# Side-chain substitutions in a minibinder against a Synechococcus START domain protein

How can a small protein grip a site where oily side chains lie among polar ones, spread over a helix and several loops? Covering nonpolar surface is generally favorable, but a polar group that loses its water needs a new partner. This was the problem posed by the target, a coenzyme Q-binding protein COQ10 START domain-containing protein from an unclassified Synechococcus.

Target sequence: MLFLLLTPQPVEPPPLRPALQRVQTSSRVQLLRRGEQATLSMQVPVPIDRAWAVLTNYARTFAAMQDVAAVQLVSRQGQKLRLKQVLQAPYTFGLRINVLLEGEENPQSRSLRYRLVRGENIRALSGEWTLTQDAGGTLVRHTIRLQPEIPGLLQSSFRSLHDASLRQSFETLRQLMLGPALSDNRVPSNSATTTTTPSPLSVKAKG

Starting minibinder, 70 residues: MSFFEHFNDEELDVFIDSFREVKRARREGRPVDTAFLRLLSRHFSNEQLDEMERLIKAIKRRRRLLSGES

In silico complex, binder last:
Amino acid sequence: MLFLLLTPQPVEPPPLRPALQRVQTSSRVQLLRRGEQATLSMQVPVPIDRAWAVLTNYARTFAAMQDVAAVQLVSRQGQKLRLKQVLQAPYTFGLRINVLLEGEENPQSRSLRYRLVRGENIRALSGEWTLTQDAGGTLVRHTIRLQPEIPGLLQSSFRSLHDASLRQSFETLRQLMLGPALSDNRVPSNSATTTTTPSPLSVKAKG
Amino acid sequence: MSFFEHFNDEELDVFIDSFREVKRARREGRPVDTAFLRLLSRHFSNEQLDEMERLIKAIKRRRRLLSGES
Repeated sequence: MLFLLLTPQPVEPPPLRPALQRVQTSSRVQLLRRGEQATLSMQVPVPIDRAWAVLTNYARTFAAMQDVAAVQLVSRQGQKLRLKQVLQAPYTFGLRINVLLEGEENPQSRSLRYRLVRGENIRALSGEWTLTQDAGGTLVRHTIRLQPEIPGLLQSSFRSLHDASLRQSFETLRQLMLGPALSDNRVPSNSATTTTTPSPLSVKAKG
Repeated sequence: MSFFEHFNDEELDVFIDSFREVKRARREGRPVDTAFLRLLSRHFSNEQLDEMERLIKAIKRRRRLLSGES
């Protein structure tokens, strides 16, 4: 029995989080949208190998993102990997959306390409992360294409909600890269984090 | 701000129409036609769809009142 709520308890997403508004005020994250594709970039004053270590610590890093309710590295064979995620955010209508992604790292070029293997109500999802070293540290770029199966009249608002989540995720990633103790002592191992405390459900903490 | 407050009135009408189509299809014993309608049908009972429609109507009513008080 479901009282009070429109959907199975606790379906209603929390109100658009204060974090979404905070992401929209960050001028350090650039976003260019062309239709179904968004390209985000930011400059992070850290060495590229530190940025790469944070990005590729998938379970910790993506669990810290507000639109990721769960993440699991399912398999890894060399540079190829599979990642399960449960997405939950305003752009998913507050629903938990299961996705399975397949990715391939290129450590020499510090890039990661990924695509959807399967996902609920997603026609296509693919993207690429690239890191490049520049004079101020690391330029982080993410290009993503997401084609949801929703009515056409909702597409514009979907993209707007998705852009807000993308900006928020980029700011989270920036903070993890800047975090004082997180990655800089972990060459070449994974260690427990000591400062930014991302939880598997950090999205709840922002609600 | 609830989830529905992120949408303008035309978009909110798309949600209402979708909820009503799911309920109609259930009443008529037929499947729904789109992935979005199937998503709604999988996740929400008629009671839940009615509740969501009520919340949307409350949002639209509040918007009319705020607009009329300018």

All structures and binding effects were computed, not measured.

## Step 1: glutamate 5 to aspartate

The variant with glutamate 5 changed to aspartate was predicted to bind about as tightly as the starting design. Neither residue, in the binder's N-terminal loop, made steady contact with the target. The pose shifted, but shortening this side chain while keeping its charge seemed to matter little. Glutamate stayed.

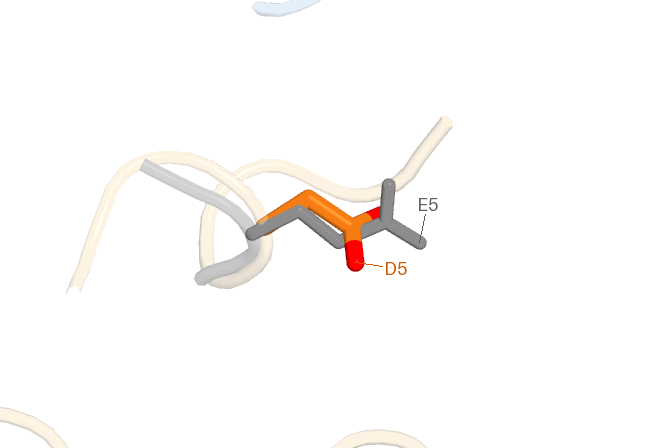
Glutamate 5 (old side chain, gray) to aspartate (new, orange), with the old binder laid onto the new pose and no target residue (blue in other close-ups) near enough to draw. Only one of the repeated predictions is pictured each time, with dashes for its possible hydrogen bonds; some don't hold up in repeat predictions, and the text doesn't count them.

## Step 2: histidine 6 to alanine and phenylalanine 15 to leucine

With histidine 6 changed to alanine and phenylalanine 15 to leucine, the modelled interface was far weaker. The binder's His6 had rested against target Leu161, and Phe15, in its first helix, against target Phe93 and Leu154. The variant could not be placed reliably and was dropped. Lost packing surface is a plausible cause, though neither substitution was tested alone.

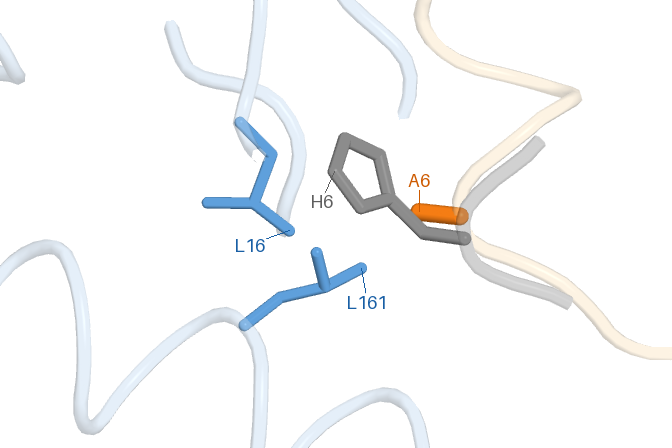
Histidine 6 to alanine, with target Leu16 and Leu161.

## Step 3: phenylalanine 3 to isoleucine and histidine 6 to phenylalanine

Changing phenylalanine 3 to isoleucine and histidine 6 to phenylalanine was predicted to improve binding. The pose shifted, yet both loop positions kept their target partners: Pro90 and Phe93 for position 3, Leu161 for position 6. Phenylalanine may suit a leucine neighbor better than the more polar histidine does, but the credit belonged to the pair. This became the best design so far.

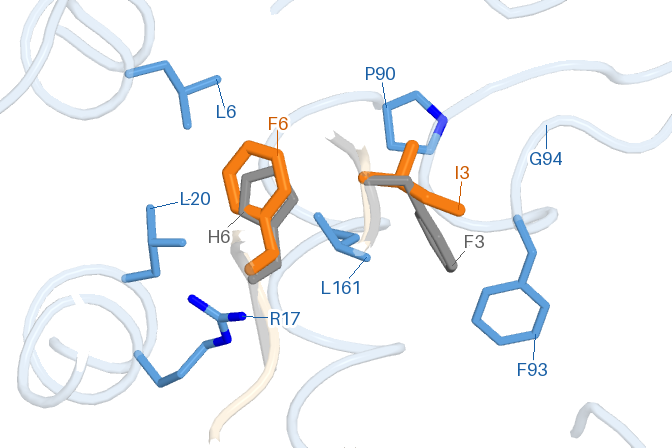
Phenylalanine 3 to isoleucine and histidine 6 to phenylalanine near target Pro90, Phe93 and Leu161, with the old binder laid onto the new pose.

## Step 4: glutamate 5 to aspartate

Given glutamate 5 to aspartate, the updated binder was expected to bind much as before. Again the pose moved, neither acid engaged the target steadily, and glutamate was retained.

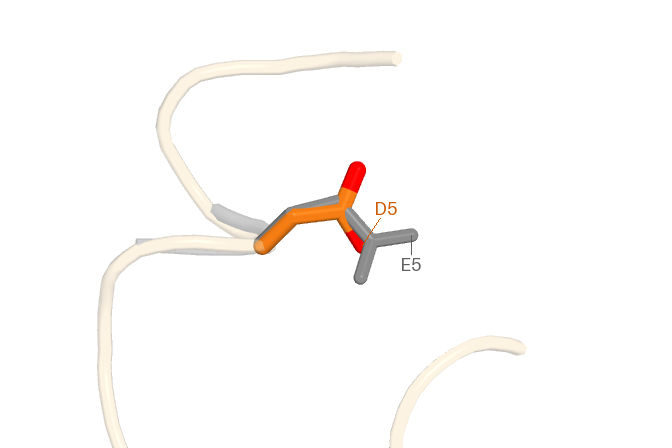
Glutamate 5 to aspartate, with the old binder laid onto the new pose and no target residue in range.

## Step 5: glutamate 11 to arginine

The complex with glutamate 11 changed to arginine was predicted to be far less tight than with the best design so far. From the binder's first helix, Glu11 had lain against target Leu154 and hydrogen-bonded to target Ser157. Arginine held no lasting contact, and the binder adopted a different pose. The serine hydroxyl probably favored an acceptor, which arginine's side chain cannot supply. Glutamate stayed.

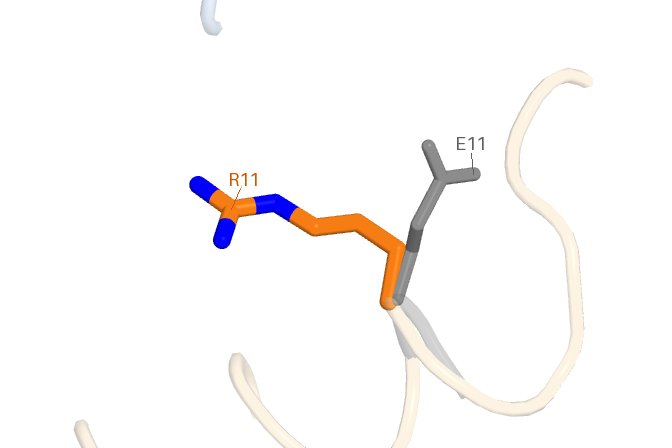
Glutamate 11 to arginine, with the old binder laid onto the new pose and no target residue close enough to show.

## Step 6: phenylalanine 6 to asparagine and leucine 39 to phenylalanine

For the variant combining phenylalanine 6 to asparagine with leucine 39 to phenylalanine, computed binding was worse. The binder's Asn6 still touched target Leu161. In the second helix, Phe39 kept leucine's target partners, Leu95, Glu120 and Asn121, and added Phe93 and Ile97 as the pose shifted. Wider contact did not ensure a gain: a polar amide beside leucine, crowding by the ring, or both may have cost more. Neither was kept.

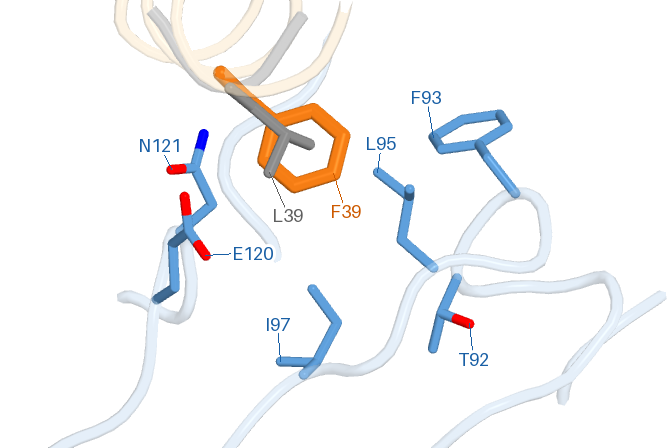
Leucine 39 to phenylalanine, with target Phe93, Leu95, Ile97, Glu120 and Asn121.

## Step 7: phenylalanine 6 to tyrosine and leucine 39 to glutamate

Changing phenylalanine 6 to tyrosine and leucine 39 to glutamate was predicted to weaken binding greatly. No trustworthy pose emerged, and the pair was discarded. In the earlier arrangement, the binder's Glu39 would have put a negative charge beside target Leu95 and Glu120, one oily and the other acidic. That seems unfavorable, although the new hydroxyl near target Leu161 could also have contributed.

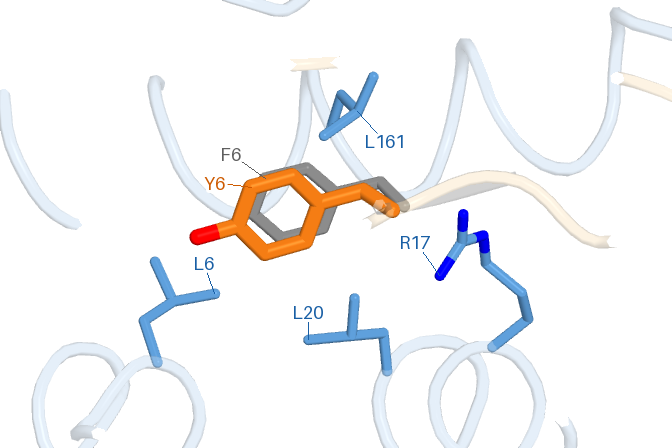
Phenylalanine 6 to tyrosine near target Leu6, Arg17, Leu20 and Leu161, with the variant laid onto the earlier pose.

## Step 8: phenylalanine 36 to leucine

A binder given phenylalanine 36 to leucine was expected to bind far worse. From the second helix, Phe36 had nestled among target Phe93, Ile150, Pro151 and Leu154; with leucine, the binder's placement became uncertain. Leucine is also hydrophobic, so the ring's size and flat shape probably mattered. Phenylalanine remained.

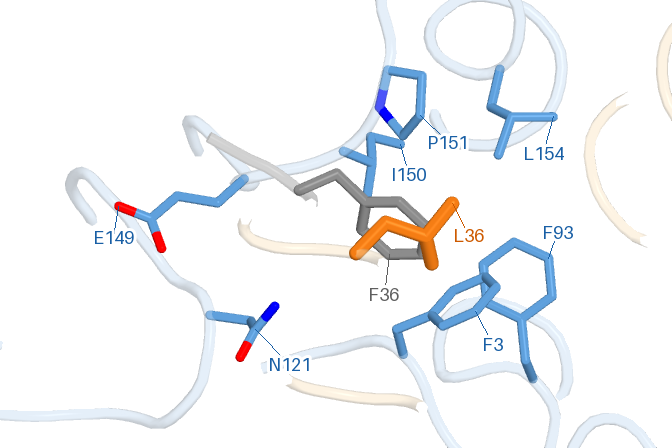
Phenylalanine 36 to leucine, with target Phe93, Ile150, Pro151 and Leu154.

## Step 9: isoleucine 3 to tyrosine

With isoleucine 3 changed to tyrosine, the predicted complex was tighter than with the best design so far. The pose shifted, while this binder loop position still met target Pro90 and Phe93. Aromatic faces pack well against proline and other rings, so the same partners may have been better matched. Tyrosine was carried forward.

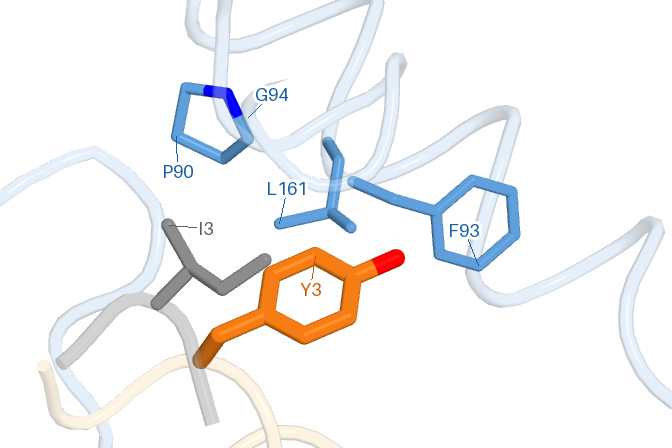
Isoleucine 3 to tyrosine, with target Pro90, Phe93, Gly94 and Leu161.

## Step 10: phenylalanine 7 to leucine

For phenylalanine 7 to leucine, the modelled interface was much weaker. The binder's loop residue Phe7 had covered target Leu154 and Ser157, whereas Leu7 met target Phe93 in a shifted pose. Binder Phe6 also lost target Ser157, and binder Phe36 lost target Phe93. New contacts with target Gly94 and Ile97 apparently could not compensate for a poorer hold on the target's helix. Phenylalanine stayed.

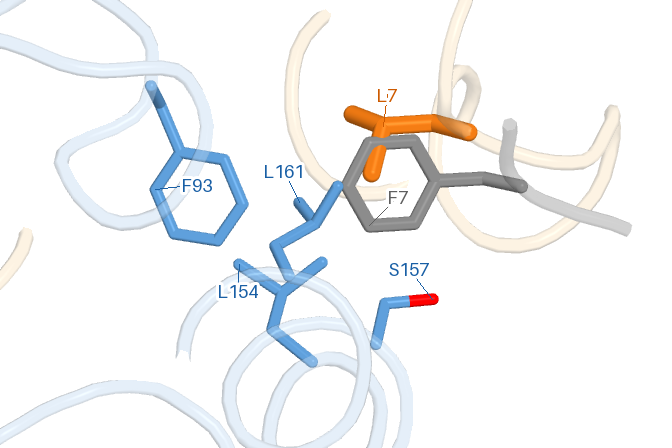
Phenylalanine 7 to leucine, with target Phe93, Leu154, Ser157 and Leu161.

## Step 11: glycine 68 to glutamate

Changing glycine 68 to glutamate left predicted binding about the same. The pose moved, but this position, late in the binder's third helix, had no steady target partner with either residue. The substitution was not adopted.

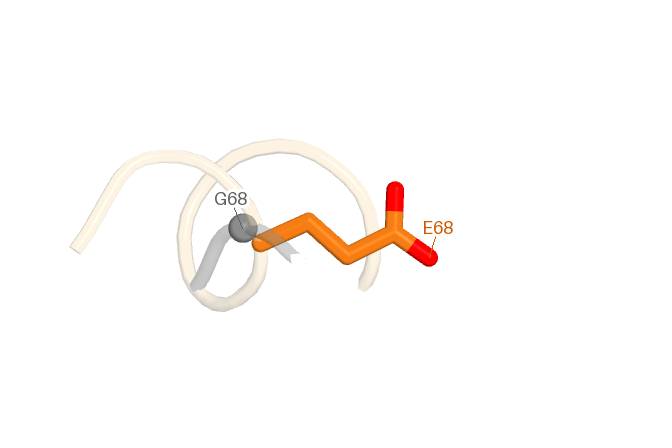
Glycine 68 to glutamate, with the old binder laid onto the new pose and no target residue nearby.

## Step 12: asparagine 8 to aspartate

Given asparagine 8 to aspartate, the binder was expected to bind better. Neither loop residue touched the target steadily, so direct contact did not explain the gain. As the pose shifted, binder Phe4 reached target Phe93, and binder Phe7 and Phe15 reached target Phe158, while binder Phe36 left target Phe93. Aspartate often stabilizes the start of a helix, and here it may have helped position the neighboring rings. This became the best design so far.

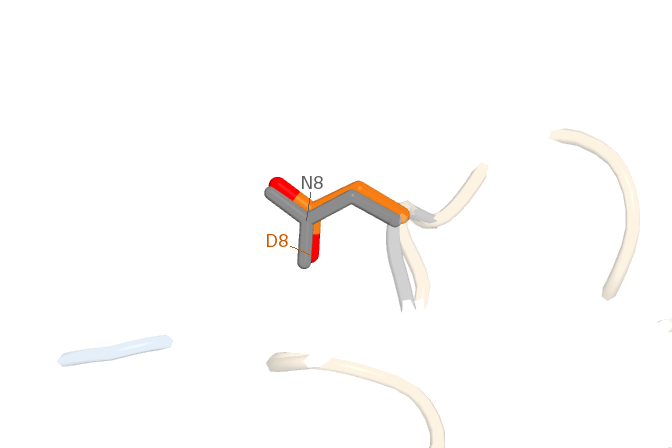
Asparagine 8 to aspartate, with the old binder laid onto the new pose and no target residue within drawing distance.

## Step 13: tyrosine 3 to alanine

With tyrosine 3 changed to alanine, the computed complex was far less tight than with the best design so far. By then, the binder's Tyr3 hydrogen-bonded to the backbone of target Pro90 and lay against target Pro90, Phe93, Leu161, Ser199 and Pro200. Alanine only grazed Pro90, and binder Phe4, Phe7 and Glu10 lost contacts, despite some gains in the shifted pose. A methyl group presumably could not fill the space. Tyrosine stayed.

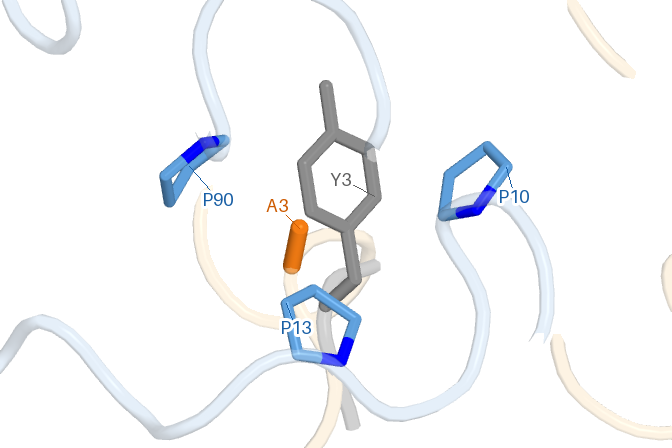
Tyrosine 3 to alanine near target Pro10, Pro13 and Pro90, with the old binder laid onto the new pose.

## Step 14: serine 2 to valine

For serine 2 to valine, the predicted interface was weaker. Neither residue held the target steadily, but the adjacent binder Tyr3 lost its hydrogen bond and its packing with target Phe93 and Leu161, even as binder Phe7 and Phe36 gained contacts. Branched valine may have altered the loop and displaced the tyrosine. Serine was retained.

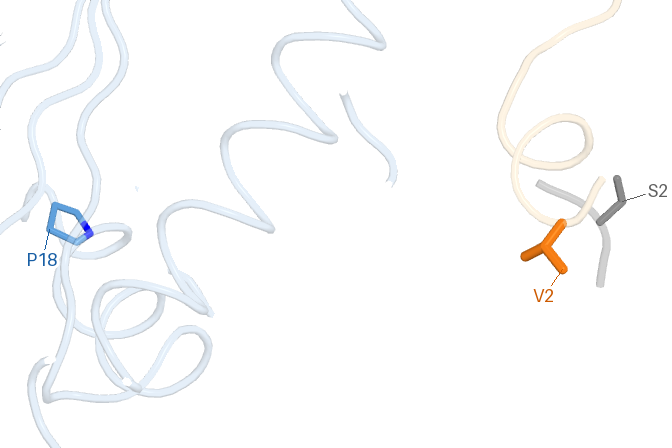
Serine 2 to valine, with target Pro18.

## Step 15: phenylalanine 4 to tyrosine

Changing phenylalanine 4 to tyrosine was predicted to make binding far worse. The binder's Phe4 had sat against target Phe93 and Pro200; tyrosine found no stable partner. Binder Tyr3 also lost its hydrogen bond, and binder Phe7 left target Phe158. The added hydroxyl was perhaps hard to accommodate between nonpolar neighbors. Phenylalanine stayed.

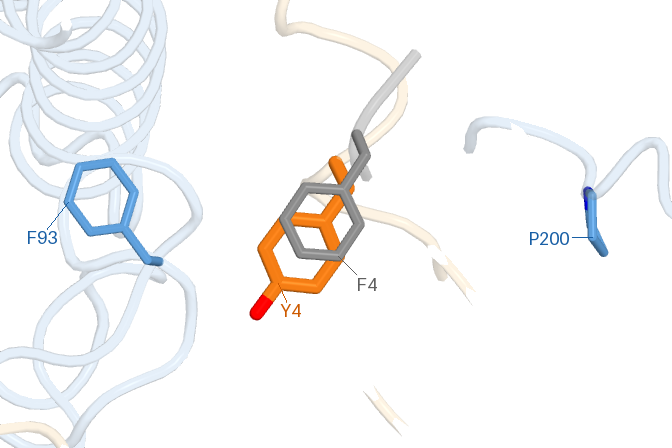
Phenylalanine 4 to tyrosine, with target Phe93 and Pro200.

## Step 16: methionine 1 to asparagine

A binder given methionine 1 to asparagine was expected to bind much more weakly. Neither residue had a steady target contact, leaving the cause unclear. In the shifted pose, binder Phe4 lost target Phe93, and binder Phe7 and Phe15 lost target Phe158, suggesting an indirect effect through the loop. Methionine was kept.

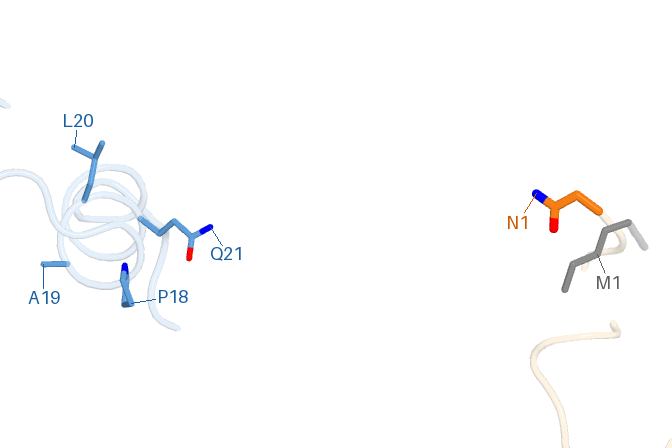
Methionine 1 to asparagine, with target Pro18, Ala19, Leu20 and Gln21.

## Step 17: methionine 1 to leucine

With methionine 1 changed to leucine, the modelled complex was less tight than with the best design so far. Leucine made no lasting contact either, and binder Tyr3, Phe4 and Phe7 lost target Leu161, Phe93 and Phe158, respectively. The penalty was smaller than asparagine's, so both nonpolar character and methionine's flexible shape may have helped. Leucine was not adopted.

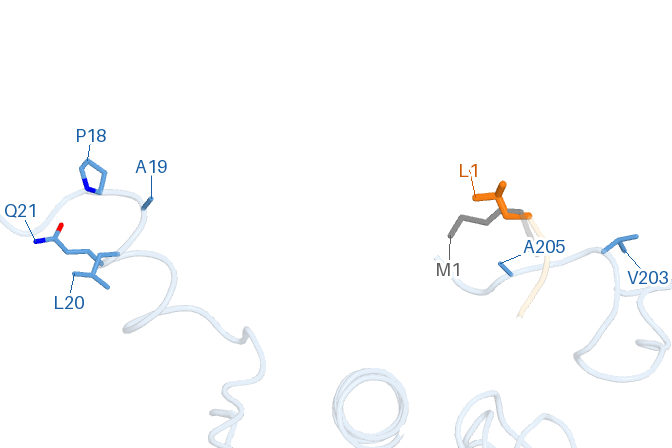
Methionine 1 to leucine, with target Pro18, Ala19, Leu20, Gln21, Val203 and Ala205.

## The final design

The best design overall came from step 12 and was predicted to bind far better than the start, with a confidently modelled interface. Its net substitutions were phenylalanine 3 to tyrosine, histidine 6 to phenylalanine and asparagine 8 to aspartate.

Final sequence: MSYFEFFDDEELDVFIDSFREVKRARREGRPVDTAFLRLLSRHFSNEQLDEMERLIKAIKRRRRLLSGES

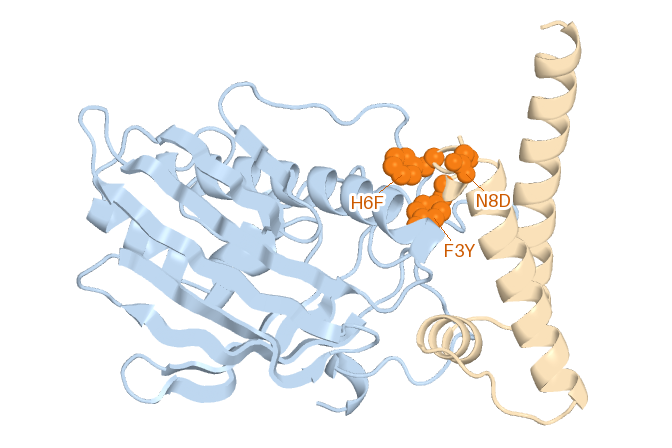
The final complex, with the target pale blue, the binder pale orange and side chains differing from the start as orange spheres.

## What this target wants from a binder

The predictions favored an aromatic N-terminal loop on the binder: Tyr3 against target Pro90 and Phe93, Phe4 against target Phe93 and Pro200, and Phe7 against target Ser157 and Phe158. They also favored phenylalanine at binder position 6, beside target Leu161, although that position was only changed in pairs.

On the binder's helices, they favored a hydrogen-bond acceptor, Glu11, for target Ser157 and a large ring, Phe36, for target Ile150, Pro151 and Leu154. Nonpolar Phe15 and Leu39 of the binder appeared worth keeping, again on paired evidence. Without steady target contacts, its Met1, Ser2 and Asp8 were still preferred, possibly for shaping the loop, while positions 5 and 68 tolerated the substitutions tried.

The predictions argued against shrinking the rings at binder positions 3, 7 and 36, adding a hydroxyl at 4, placing arginine at 11 and, less certainly, putting an acid at 39.